# Refining a nanobody against a Marinifilaceae RNA-binding protein

The target was an RNA-binding protein from the bacterial family Marinifilaceae, or possibly a single domain of it. The binding site lay mostly on helices, running from around Ile9 to Ala44, and continued onto a strand spanning Thr47 to Tyr51. It mixed hydrophobic side chains with charged and polar ones.

Target sequence: MRRSNTKKIDELIRQVLKENNLDGRLKEYELVNSWEKVIGKSVANATTEIYIRNRKLFVKVRSSVIRNELIMIREGLIRALNREAQANIIDDIVVR

The binder was a nanobody of 124 residues, which met the target through its three complementarity-determining loops (CDR1, CDR2 and CDR3) and part of its framework.

Starting nanobody: QVQLVESGGGLVQPGGSLRLSCAASGFTIRYYIMAWFRQAPGKEREGVSWLFNGPSITTYVDSVKDRFTISRHNANNTVYLQMNMLKPEDTAIYYCAAARVRARGSDTSFNVYWGQGTQVTVSS

Computed backbone of the complex, before any changes:
């Protein structure tokens, strides 16, 4: 039978992250999870790749119009995304 | 409306293979931690495999390592679990789960969505 206990599941997720040496990357997952909230559904649906490497957020979008929009608002996006993660996780966004 | 629907379970002989599918609707799996859990009769639900989304990393519980492979196809919003070399101890209801991180100071919590489960039975 399906058992839905948020506390137990949270503990399991944290344990898996720790066991795989990914617990230090939790803030990165928080940041990436917030992309759709910060940028909106339209841009999120056009996003084909998103990840963090070396304090940079790499974002691939399938529209040159959206790419240009992201580049224009990049500094504001960096601040908004770091705010969602409550930490200075990224210092740049690379749009492809 | 958020929904996860598992399929592909069934009866298989030891040594056989099955591929489970988890079709998601109402949200985009790319932005979620995706996972498979299982629950054998009389046991607590346990994590089987995890797919993290930024960076993309997969992990497995030791008992299924090198036999099971988790993957996702973002274009069709579906996660798969390829299960090879199945053993009787793999018999369980398999659940797909999607987790989103909630930012809460130092105590991070998650919103978790569950599928209804699909039965896998390994028996000769």

Residues are numbered sequentially along each chain, not by an antibody scheme. All structures and shifts in binding described here came from computation, not experiment. Each candidate carried one change and was compared with the parent, the best design up to that point.

## R30F in CDR1

R30F left predicted binding about where it was. The nanobody's Arg30 had hydrogen-bonded to the backbone of target Thr47 and rested against Thr48. Phenylalanine could not make that bond, but lay along the strand over Thr48, Glu49 and Ile50. The broader packing may have offset the lost bond, and the parent kept its arginine.

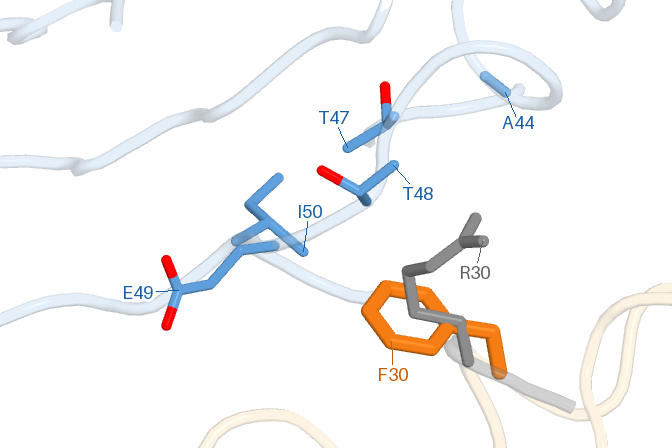
R30F beside target Thr47, Thr48, Glu49 and Ile50, with the old side chain in gray, the new one in orange and target residues in blue. Throughout, dashed lines are the polar contacts of just the one model drawn; only those that persist from model to model count as bonds in the text.

## Y31F in CDR1

Y31F came out ahead in the prediction. Tyr31 had sat against target Trp35, Ala44 and Ile50, with its hydroxyl bonded to the Ala44 backbone. Phenylalanine gave up that bond but kept the packing and a backbone hydrogen bond to Asn33, while also reaching Val32, Glu36 and Thr47. In CDR3, Val101 and Ala103 picked up contacts with target Leu26 and Lys27 respectively, though Val112 left Ile9.

A hydroxyl must shed water to enter a largely nonpolar pocket, and it constrains where the ring can sit. Removing it probably let the ring settle more snugly. This candidate became the parent.

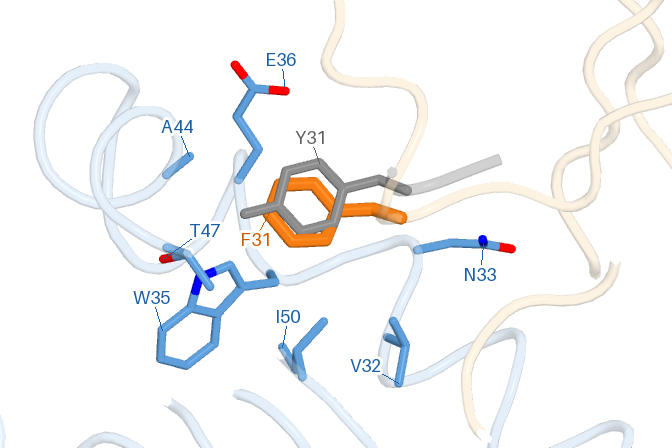
Y31F among target Val32, Asn33, Trp35, Glu36, Ala44, Thr47 and Ile50.

## V101I in CDR3

V101I was predicted to weaken binding. Val101 had packed against target Leu26, Tyr29 and Glu30, with its backbone bonded to Asn33. Isoleucine lost the Glu30 contact. The nanobody's Ile33 and Asn53 also came away from Tyr29, and Arg100 from Asn33, although Pro55 gained contacts with Arg25 and Tyr29. Even one extra carbon seemed to disturb the fit, so valine stayed.

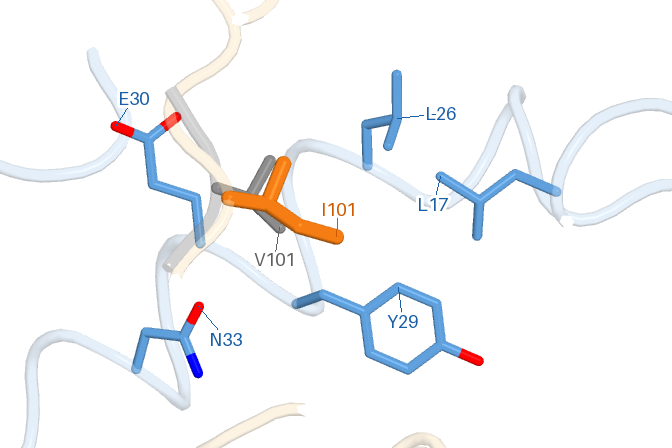
V101I near target Leu26, Tyr29, Glu30 and Asn33.

## Y32H in CDR1

With Y32H, the candidate fell behind the parent in the prediction. Both tyrosine and histidine only grazed target Asn33, so direct contacts did not explain the result. The neighboring Arg30 lost contact with target Ile50, and Phe31 with Val32, suggesting that tyrosine helped hold CDR1 in shape. The change was dropped.

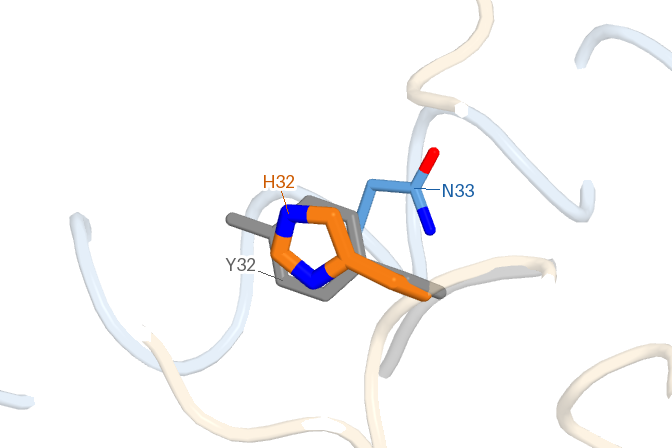
Y32H next to target Asn33.

## G54I in CDR2

G54I strengthened predicted binding by a wide margin. Gly54, having no side chain, had scarcely reached target Ile50 and Tyr51. Isoleucine nestled against Glu28, Tyr29, Val32 and Tyr51, and its backbone formed hydrogen bonds to Arg25 and Tyr29. Next door, Pro55 gained packing on target Leu22 and Arg25, while Phe110 in CDR3 lost touch with Leu26.

The likely explanation was an unfilled hydrophobic space between helix and strand. A branched side chain could occupy it and also restrain a loop that glycine had left flexible. The candidate, now carrying Y31F and G54I, became the parent.

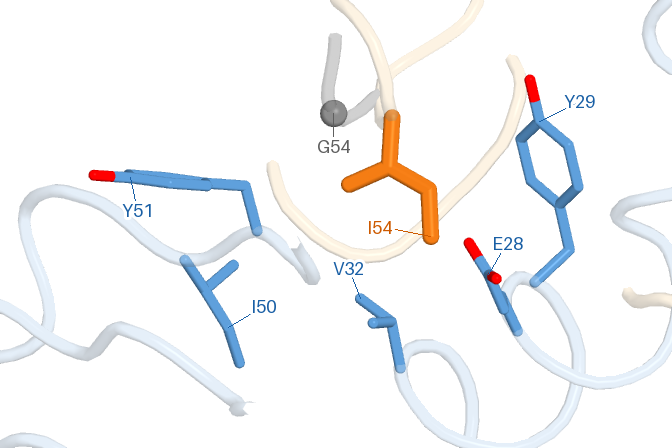
G54I with target Glu28, Tyr29, Val32, Ile50 and Tyr51.

## I54Y in CDR2

I54Y put the candidate far behind in the prediction. Tyrosine made new hydrogen bonds to target Glu28 and the Ile52 backbone, but gave up isoleucine's packing on Val32. The nanobody's Phe31 meanwhile lost Val32, Glu36 and its backbone bond to Asn33. The long ring apparently fitted this space poorly and unsettled CDR1, a cost the added bonds did not repay. Ile54 was retained.

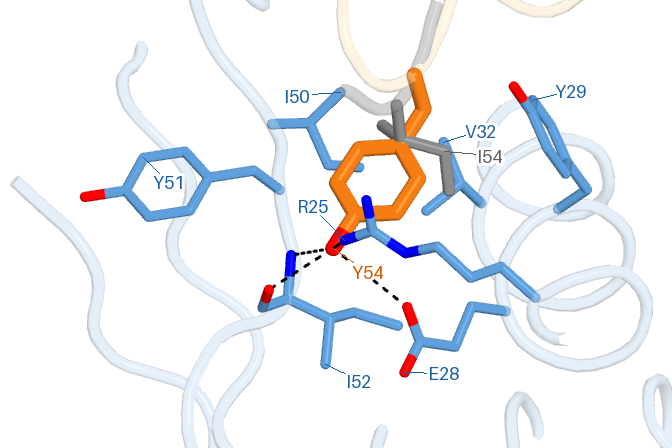
I54Y among target Arg25, Glu28, Tyr29, Val32, Tyr51 and Ile52.

## S109I in CDR3

The prediction for S109I was essentially level with the parent. Ser109 had only brushed target Asp10, and isoleucine made similarly glancing contact with Asp10 and Arg14. A hydrophobic side chain generally helps when it can be buried, and this one apparently found little to cover. Serine remained.

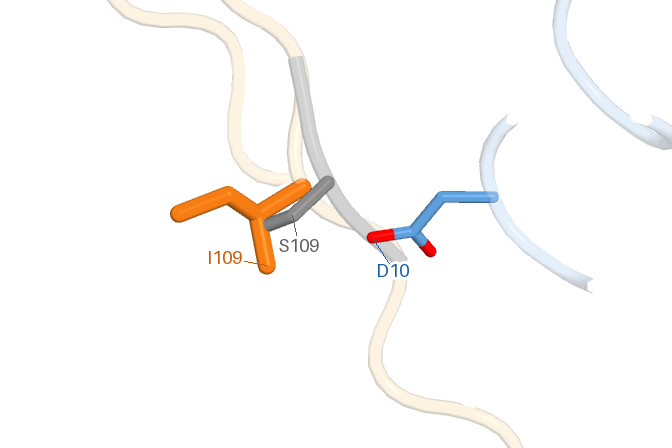
S109I beside target Asp10.

## F110W in CDR3

Predicted binding weakened sharply with F110W. Phe110 had packed against target Asp10, Ile13, Arg14 and Leu17, with a backbone hydrogen bond to Asp10. Tryptophan reached Leu26 but lost both that bond and the Arg14 contact. Its larger ring system probably could not sit in the same position against the helix, and the change was discarded.

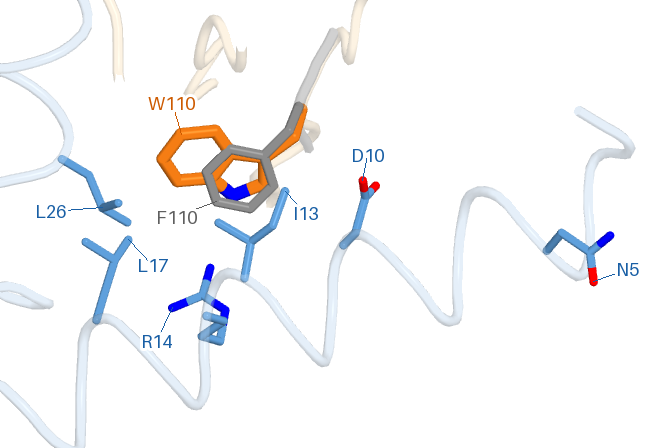
F110W with target Asp10, Ile13, Arg14, Leu17 and Leu26.

## T108W in CDR3

T108W came out well behind in the prediction. Like threonine, tryptophan bonded through its backbone to target Arg14 and packed on Leu26. It also reached Lys27, but the nanobody's Ala103 lost its packing and backbone bond to that same lysine. The bulky ring may have pushed this part of CDR3 away from the target. The parent kept Thr108.

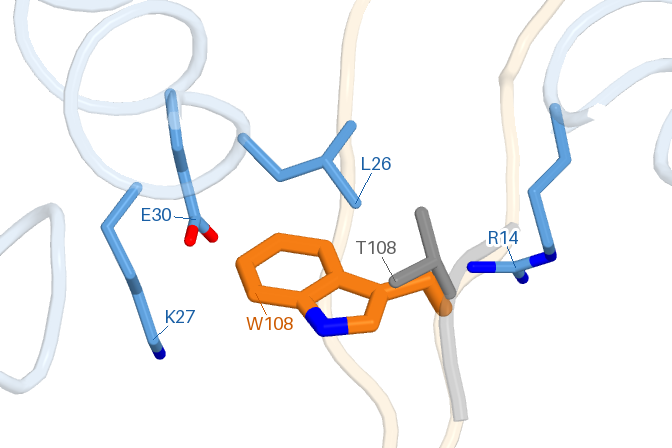
T108W near target Arg14, Leu26, Lys27 and Glu30.

## R102L in CDR3

R102L made no clear difference to predicted binding. Arg102 had been at the very edge of contact with target Glu30, and so was leucine. Despite their opposite charges, the arginine and glutamate had formed no salt bridge, so there was presumably little to lose. The parent was unchanged.

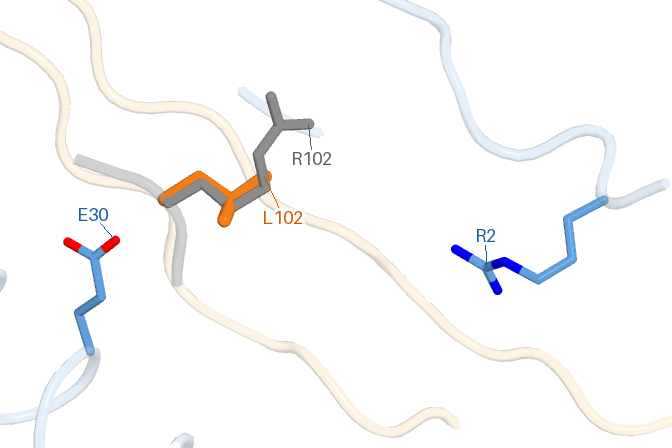
R102L near target Arg2 and Glu30.

## P55Y in CDR2

A large loss of predicted binding followed P55Y. Pro55 had rested on target Leu22 and Arg25. Tyrosine kept those contacts, added Tyr29, and hydrogen-bonded to Glu28 and the Arg25 backbone. However, the nanobody's Asn53 stopped packing on Tyr29, bonding to it through the backbone instead, and Ile54 lost Tyr51. Proline's compact, rigid ring may have kept the loop in the shape that seated Ile54, and it stayed.

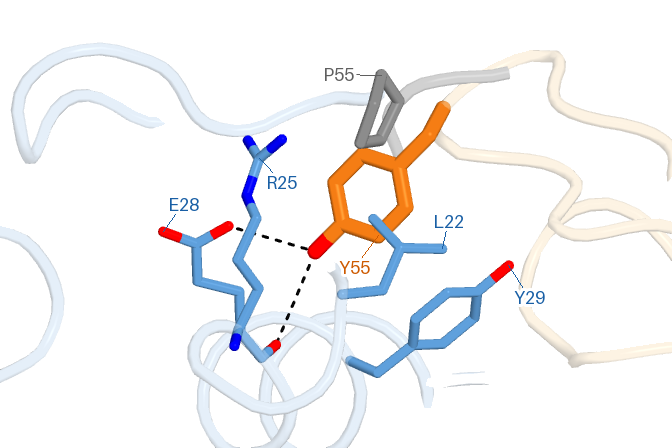
P55Y with target Leu22, Arg25, Glu28 and Tyr29.

## F52L in CDR2

F52L neither gained nor lost appreciable ground in the prediction. Phe52 had covered target Val16, Leu17, Leu22 and Tyr29. Leucine held on to Val16 and Leu17 and touched Asn20, but no longer reached the others. Nearby contacts shifted too, with the nanobody's Ile33 meeting Leu17 and Ile57 moving from Leu22 to Asn20. The patch seemed to accept a smaller nonpolar residue, but with no advantage, Phe52 was kept.

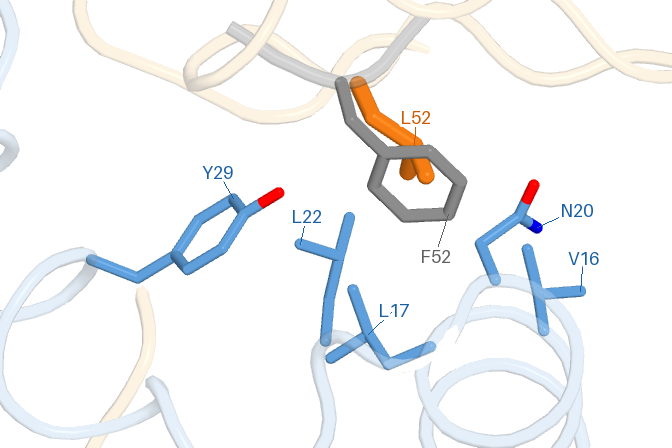
F52L against target Val16, Leu17, Asn20, Leu22 and Tyr29.

## F52Y in CDR2

F52Y was predicted to bind much more weakly than the parent. Tyrosine kept phenylalanine's contacts with target Leu17 and Leu22 but lost Val16 and Tyr29, and the nanobody's Trp50 came off Ile13. The added hydroxyl found no hydrogen-bond partner on the target. Since leucine had been tolerated, the trouble probably lay in forcing a longer, polar-tipped side chain into a hydrophobic patch. The change was not carried forward.

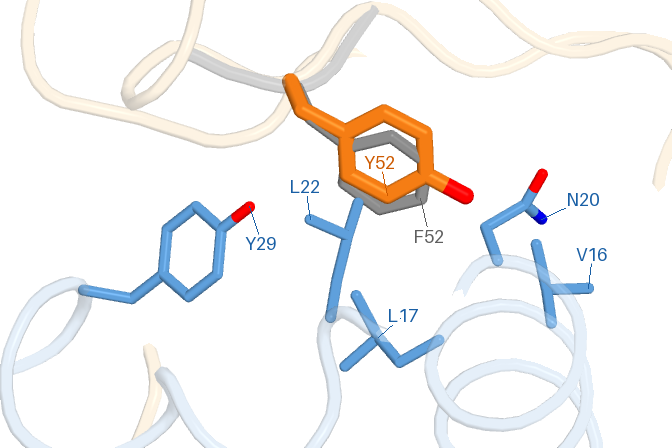
F52Y against target Val16, Leu17, Asn20, Leu22 and Tyr29.

## F110I in CDR3

In the prediction, F110I trailed the parent. Isoleucine preserved the backbone bond to target Asp10, but of phenylalanine's packing on Asp10, Ile13, Arg14 and Leu17, only Ile13 remained. The nanobody's Ala103 also lost its backbone bond to Lys27. Hydrophobicity alone seemed insufficient without the reach of a flat ring, so Phe110 stayed.

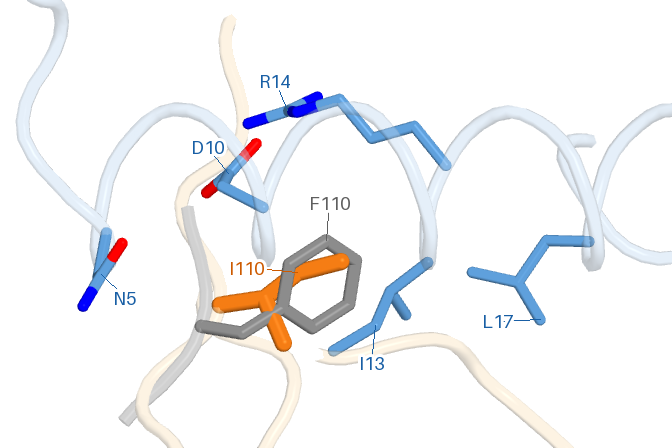
F110I alongside target Asp10, Ile13, Arg14 and Leu17.

## F110A in CDR3

F110A weakened predicted binding greatly. Alanine retained the backbone bond to target Asp10 and none of the ring's packing. Elsewhere, Val101 lost target Leu26, and Phe31 lost Glu36 and its bond to Asn33. Together with the tryptophan and isoleucine results, this suggested a site matched to phenylalanine's size and shape. The parent again stood.

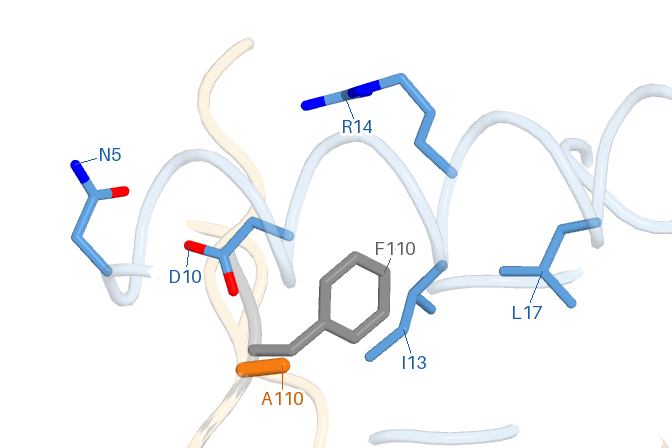
F110A alongside target Asp10, Ile13, Arg14 and Leu17.

## T28V in CDR1

T28V roughly tied with the parent in predicted binding. Thr28 had hydrogen-bonded to target Glu36 through both its backbone and its hydroxyl. Valine, similar in shape but nonpolar, kept the backbone bond and packed on Glu36 and Ala44. The exchange of a polar bond for packing appeared to be even, and threonine was retained.

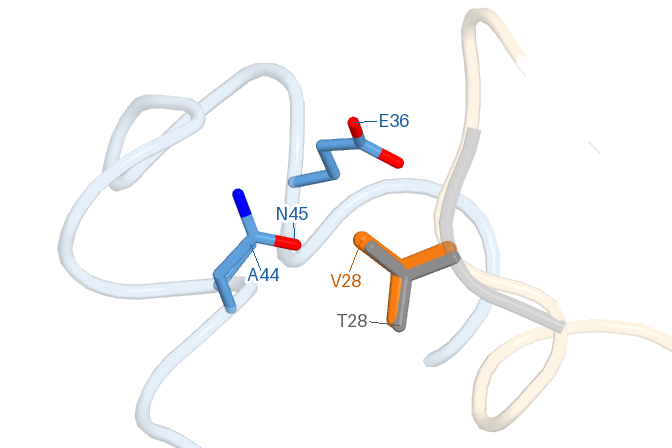
T28V near target Glu36, Ala44 and Asn45.

## A99I in CDR3

A99I was predicted to strengthen binding. Ala99 had fallen just short of packing on target Ile13 and Asn33, whereas isoleucine sat firmly against Ile13. The nanobody also gained a backbone bond from Gly26 to target Lys41, and packing from Arg30 to Thr47 and from Ala103 to Leu26. The longer side chain probably closed a gap over a hydrophobic part of the helix. This change was carried forward.

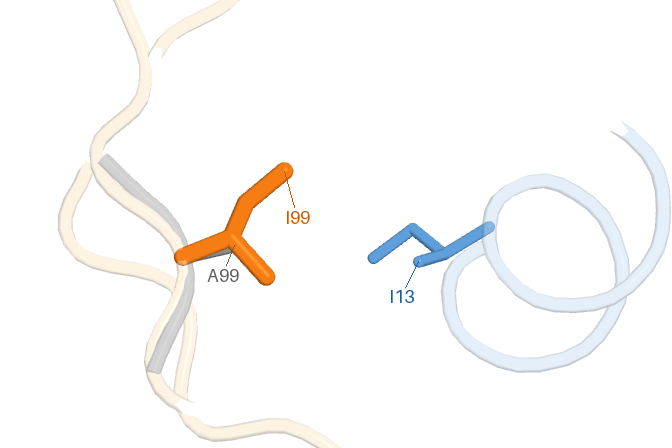
A99I beside target Ile13.

## The resulting nanobody

The best design combined Y31F, G54I and A99I. It came out far ahead of the starting nanobody in the prediction, and its interface was modelled with confidence.

Final sequence: QVQLVESGGGLVQPGGSLRLSCAASGFTIRFYIMAWFRQAPGKEREGVSWLFNIPSITTYVDSVKDRFTISRHNANNTVYLQMNMLKPEDTAIYYCAAIRVRARGSDTSFNVYWGQGTQVTVSS

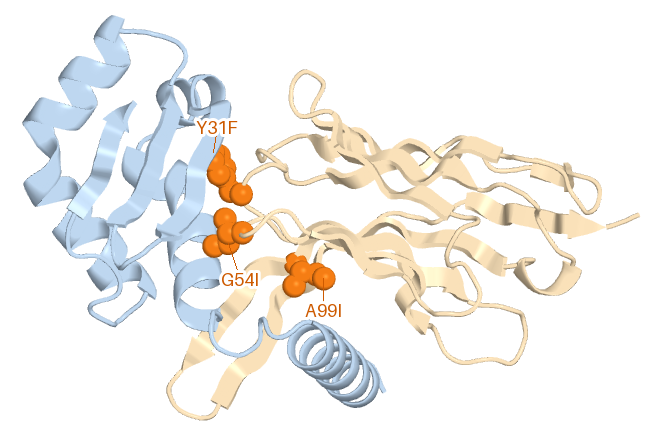
The whole final complex, with the target in pale blue, the nanobody in pale orange and the side chains that differ from the start as orange spheres.

## What this target wants from a binder

The predictions favored closely fitted nonpolar side chains in each loop. In CDR1, that meant phenylalanine at position 31, in the pocket around target Val32, Trp35, Ala44 and Ile50. In CDR2, it meant isoleucine at 54 against target Tyr29, Val32 and Tyr51, and phenylalanine or leucine at 52 over Val16 and Leu17. In CDR3, isoleucine at 99 and phenylalanine at 110 covered target Ile13, with the ring extending to Arg14 and Leu17.

Around these anchors, the predictions favored keeping the nanobody's Tyr32, Pro55, Val101 and Thr108, along with the backbone hydrogen bonds to target Arg14, Tyr29 and Asn33. Positions 28, 30, 102 and 109 tolerated the hydrophobic replacements tried, without a clear predicted gain.

The changes to avoid, by these predictions, were a ring hydroxyl at 31 or 52, oversized side chains at 54, 55, 101, 108 or 110, and a smaller one at 110. Filling an empty space was favored, but extra contacts and hydrogen bonds did not help when they came at the expense of neighbors that were already well seated.